Substitutions in a nanobody modelled against a Myxococcus SseB protein N-terminal domain-containing protein

Target sequence: MSGDAPKKEAAETIVDRLKRVESVLPPEGQAYHVLEAQNDAGERAGLWMTGPKGGIPVFQSREAATEALRFVPSPQALGYDAAAVRWAVHSLSSDEFRNLFLNPGLTLFVVHSMNDSGIEAQPL

Starting nanobody (VHH) sequence: QLQLVESGGGLVQAGGSMRLSCAASGTVVIDEMGWHRQAPGKQRELVAKISGDSTYYDDSVKGRFTISRDNTKNTVYLQMNSLKVEDTAVYYCAAYIQDGSWRFYWGQGTQVTVSS

The site on the target, an SseB protein N-terminal domain-containing protein, comprised the Met49–Pro57 segment, the partly helical Phe71–Gly79 stretch, and strands bearing Phe109 and Ile119–Ala121. Nanobody residues 102, 104 and 106 made backbone hydrogen bonds with target Ala121, Ile119 and Ser117, respectively, much like paired strands. Numbering is sequential along each chain.

All structures were computed, and every statement about binding reflects a prediction for the interface, not a measurement. Each variant carried substitutions in the nanobody and was compared with its parent, the best design so far, termed the reference.

Changing glutamine 98 to leucine and glycine 100 to aspartate, both in CDR3, sharply decreased predicted affinity. Gln98 had hydrogen-bonded to the backbone of target Lys53 and Gly55, while Gly100 only grazed the target. Leucine cannot make side-chain hydrogen bonds, but the variant could not be placed reliably, and neither substitution could be blamed alone.

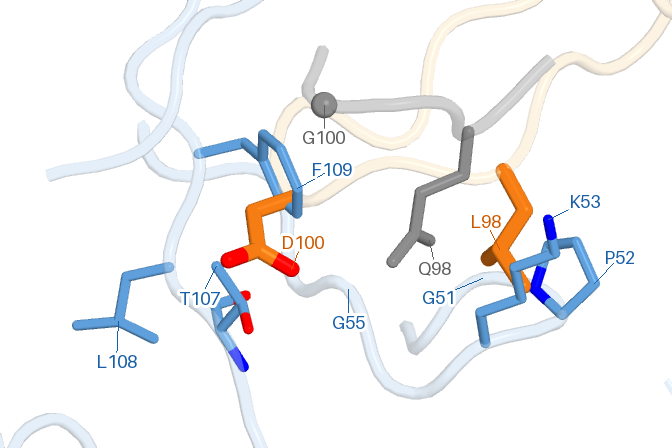
Glutamine 98 to leucine and glycine 100 to aspartate, overlaid on the reference pose near target Lys53, Gly55 and Phe109 (old side chains gray, new orange, target blue). Dashes in these pictures mark polar contacts in a single prediction; some don't hold up in repeat predictions, and the text doesn't count them.

A variant combining arginine 103 to phenylalanine with tyrosine 105 to tryptophan scored below the reference. Both original CDR3 residues had rested against target Glu120, with Tyr105 also hydrogen-bonding to it. Losing a positive charge and a hydroxyl beside this carboxylate may have been costly, although the new pose was uncertain.

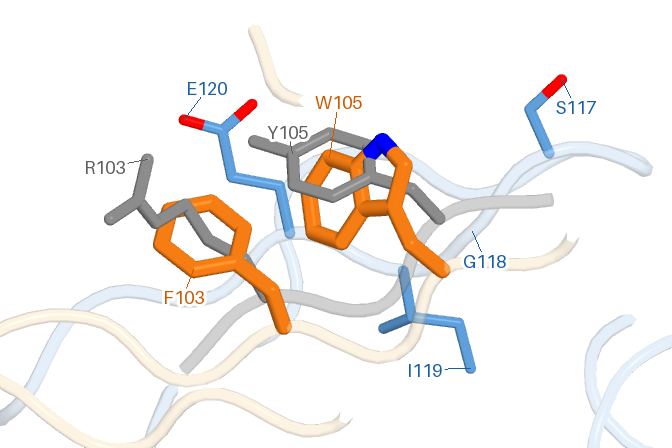
Arginine 103 to phenylalanine and tyrosine 105 to tryptophan, near target Glu120.

Together, tyrosine 56 to threonine and arginine 103 to lysine were predicted to boost binding, and both were retained. In CDR2, Thr56 gave up the tyrosine's contact with target Ala77, while Lys103 kept a positive charge against target Glu120. Nanobody Trp102 and Phe104 gained packing with target Met49 and Pro73, respectively. The benefit could not be assigned to either substitution.

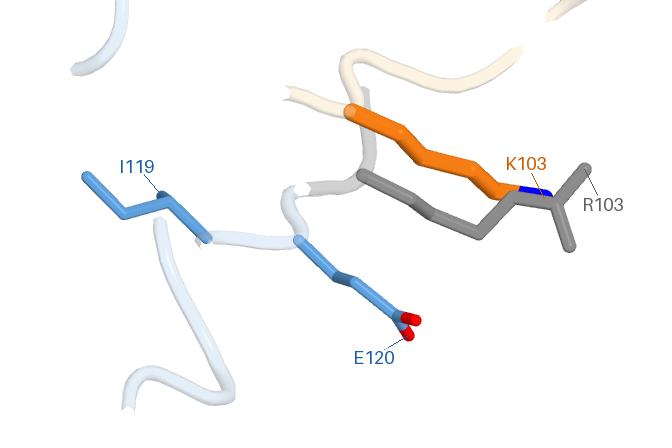
Arginine 103 to lysine, beside target Ile119 and Glu120.

Predicted affinity increased on changing phenylalanine 104 to tryptophan, which entered the reference. This CDR3 residue kept its backbone bond with target Ile119 and extended its packing from target Pro73 to Phe71 and Val72 as well. The larger ring probably covered more of this nonpolar surface.

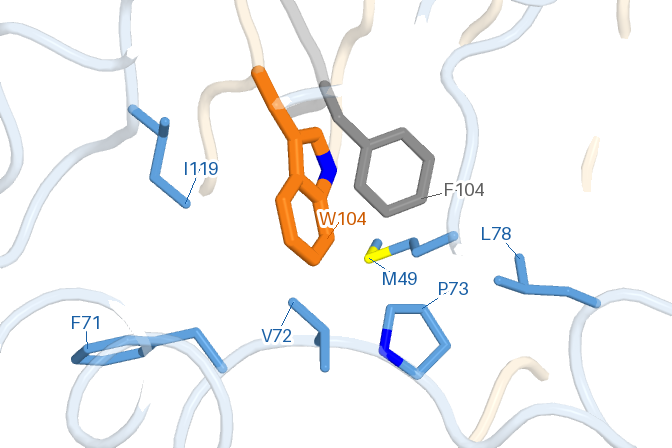
Phenylalanine 104 to tryptophan, with target Phe71, Val72 and Pro73.

Changing serine 101 to methionine left predicted affinity essentially unchanged. Serine had only brushed the target, whereas methionine lay against target His112 and Gln122. The added contact brought no evident advantage, and serine stayed.

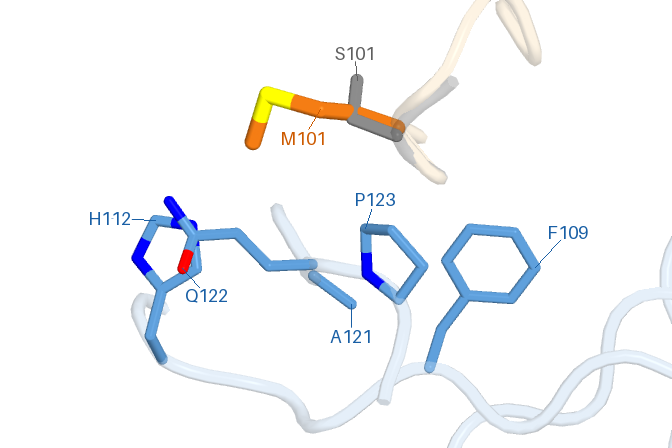
Serine 101 to methionine, near target His112 and Gln122.

The substitution of tyrosine 105 to asparagine was predicted to diminish binding greatly. Tyrosine had supplied both packing and a hydrogen bond to target Glu120, and the variant had no dependable pose. Asparagine is also polar, but was perhaps too short to do either job.

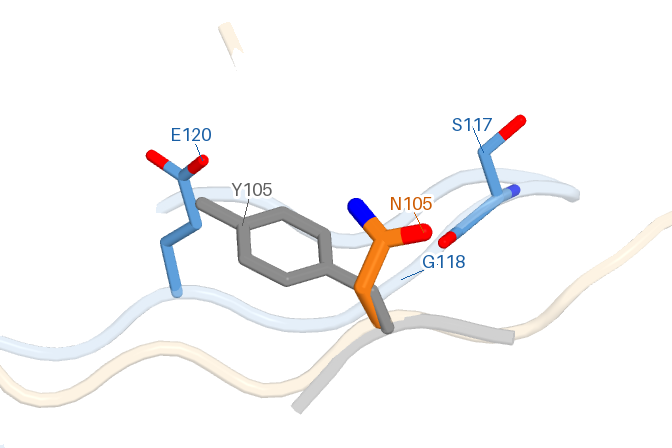
Tyrosine 105 to asparagine, overlaid on the reference pose near target Glu120.

With aspartate 53 to glycine and tyrosine 96 to phenylalanine, the nanobody scored about level with the reference, and neither was kept. Position 53 in CDR2 made no stable target contact in either form. In CDR3, Phe96 retained the tyrosine's packing on target Pro52 and also met Gly51. Nanobody Glu32 gained contact with target Pro52, while Trp104 lost target Phe71.

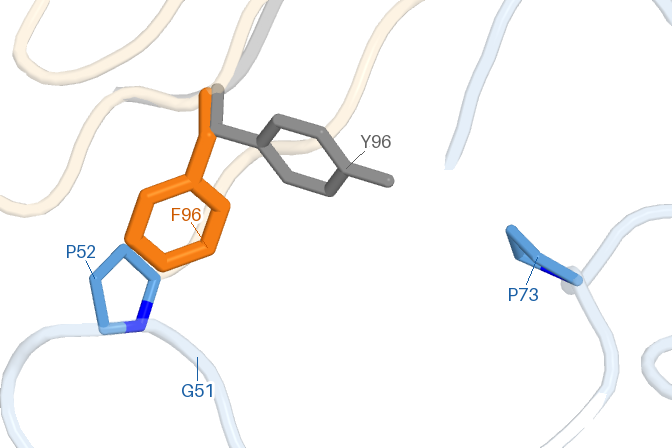
Tyrosine 96 to phenylalanine, beside target Gly51 and Pro52.

Changing tryptophan 102 to methionine increased predicted affinity and gave the next reference. Methionine preserved the packing on target Pro57, Phe109, Ile119 and Ala121, and the backbone bond with Ala121. Elsewhere, nanobody Glu32, His36 and Arg44 gained contacts with target Pro52, Ala77 and Ser74, respectively. Nanobody Trp104 left target residues 71–73 and now lay against target Met49, Thr50, Gly51, Leu78 and Ile119. A slimmer, flexible side chain may have filled the same hydrophobic patch while letting the nanobody settle differently.

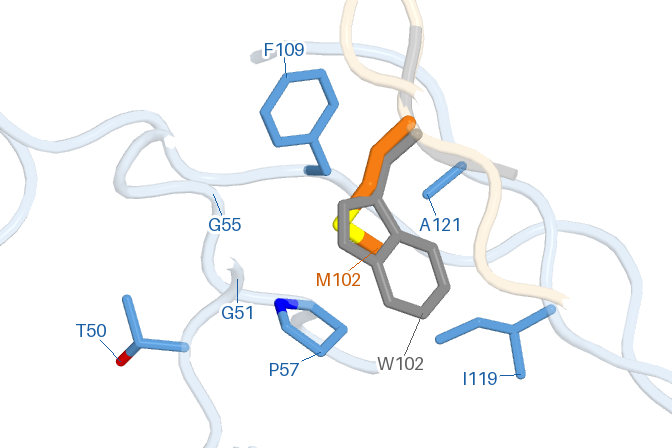
Tryptophan 102 to methionine, among target Pro57, Phe109, Ile119 and Ala121.

The tryptophan 104 to tyrosine variant scored below this reference. Its backbone bond with target Ile119 survived, but the tryptophan's packing was lost, as were the framework contacts of His36 with target Ala77 and Arg44 with target Ser74. A single ring was apparently too small to span this surface.

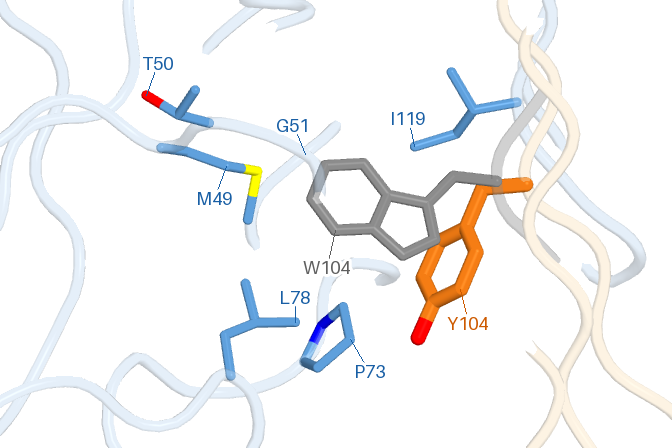
Tryptophan 104 to tyrosine, with target Met49, Leu78 and Ile119.

Changing glycine 100 to phenylalanine caused a large decrease in predicted affinity. Glycine had made only glancing contact with target Phe109, Gln122 and Pro123, and the variant's placement was unreliable, so contacts did not explain the result. The loop may need glycine's small size or backbone freedom.

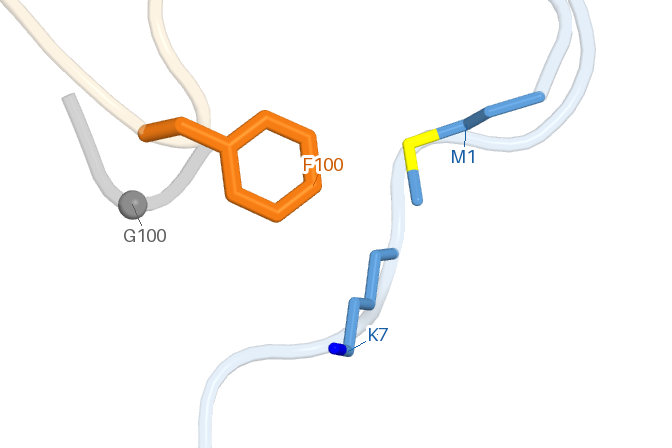
Glycine 100 to phenylalanine, drawn with target Met1 and Lys7.

Binding was predicted to diminish with tryptophan 104 to valine. The backbone bond with target Ile119 again persisted without the side-chain packing, and nanobody Gln98 lost its bond to target Gly55. Alongside phenylalanine and tyrosine, valine suggested that this position rewarded tryptophan's breadth more than hydrophobicity alone.

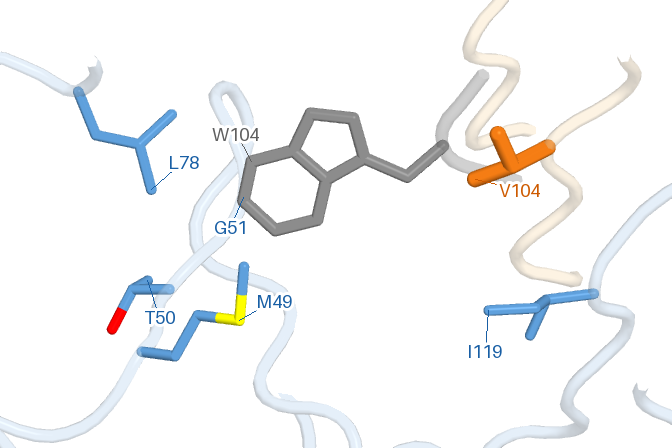
Tryptophan 104 to valine, with target Met49, Leu78 and Ile119.

Converting methionine 102 to isoleucine decreased predicted affinity. Isoleucine held the backbone bond with target Ala121 and touched target Gly55 and Phe109, but no longer packed against Pro57, Ile119 or Ala121. Its shorter, branched side chain probably reached less of the patch.

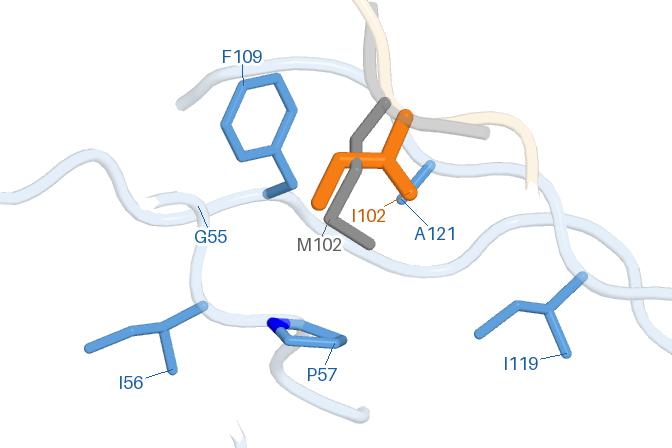
Methionine 102 to isoleucine, near target Gly55, Pro57 and Phe109.

The glutamine 98 to tryptophan variant scored far below the reference. Tryptophan leaned on target Pro52 and Lys53 but lacked glutamine's hydrogen bonds to the target backbone and its contact with target Phe109. The salt bridge from nanobody Asp31 to target Lys53 also disappeared. Bulk seemed a poor replacement for an amide matched to exposed backbone.

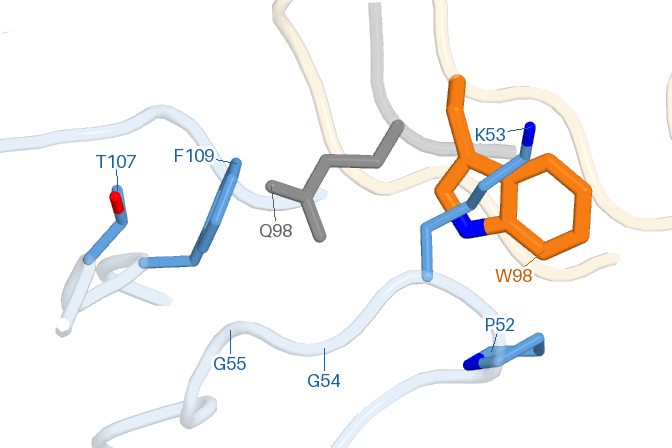
Glutamine 98 to tryptophan, beside target Pro52, Lys53 and Gly55.

Changing glutamine 98 to tyrosine was likewise predicted to diminish binding severely. Tyrosine made no persistent target contact, and CDR1 lost both the Asp31 salt bridge and the packing of Glu32 on target Pro52. A hydroxyl on a rigid ring presumably could not reproduce glutamine's bonding geometry.

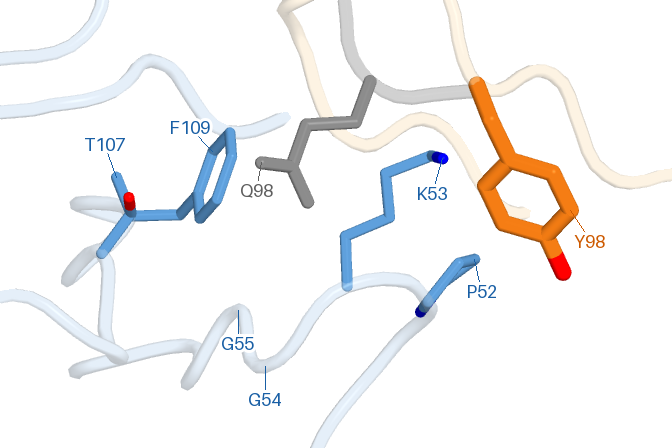
Glutamine 98 to tyrosine, beside target Lys53, Gly55 and Phe109.

In CDR1, glutamate 32 to valine decreased predicted affinity. Both residues touched target Pro52, so that contact offered no explanation. The effect may have been indirect: nanobody Tyr96 and Trp104 gained packing, but Gln98 lost the bond from its backbone to target Lys53, and Trp106 lost contact with target Phe71.

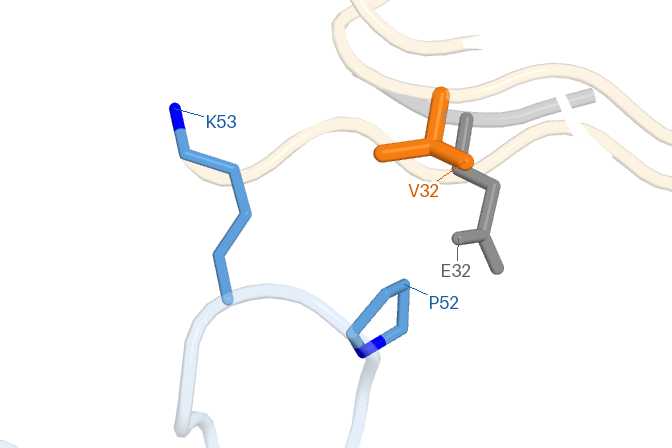
Glutamate 32 to valine, next to target Pro52 and Lys53.

The methionine 102 to phenylalanine variant scored below the reference. The ring kept most of methionine's contacts but exchanged packing on target Ala121 for Gly55. Nanobody Gln98 lost a hydrogen bond to target Lys53, and Trp104 its packing on target Ile119, suggesting that the rigid ring disturbed its neighbours.

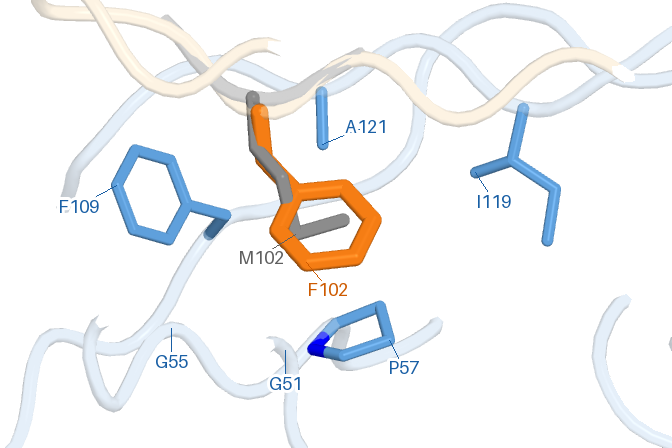
Methionine 102 to phenylalanine, among target Gly55, Pro57, Phe109 and Ile119.

The best design overall carried tyrosine 56 to threonine, tryptophan 102 to methionine, arginine 103 to lysine and phenylalanine 104 to tryptophan. It scored far above the starting nanobody, and its interface was predicted with moderate confidence.

Final nanobody sequence: QLQLVESGGGLVQAGGSMRLSCAASGTVVIDEMGWHRQAPGKQRELVAKISGDSTTYDDSVKGRFTISRDNTKNTVYLQMNSLKVEDTAVYYCAAYIQDGSMKWYWGQGTQVTVSS

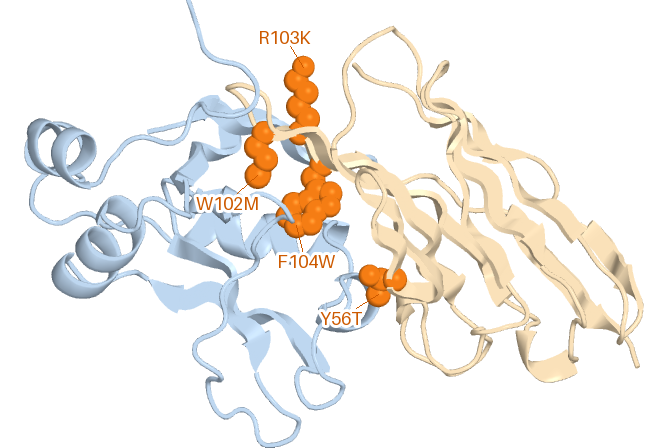
The final complex, with the target pale blue, the nanobody pale orange and the substituted side chains as orange spheres.

Against this target, the predictions favored a binder that paired its backbone with target Ser117, Ile119 and Ala121 and covered the adjoining nonpolar surface with flexible methionine at 102 and broad tryptophan at 104. They also favored glutamine at 98 to bond with the backbone of target Lys53 and Gly55, and tyrosine at 105 to engage target Glu120. Nanobody Lys103 suited that acidic neighbour, although it was never tested alone. In the model, Asp31 and Glu32 of CDR1 held target Lys53 and Pro52, while framework His36, Arg44, Leu46 and Trp106 extended the interface along target residues 71–79. The predictions argued most strongly against aromatic residues at 98, a bulky replacement for Gly100 and a short side chain at 105, and also against smaller residues at 104, branched or aromatic residues at 102, and valine at 32.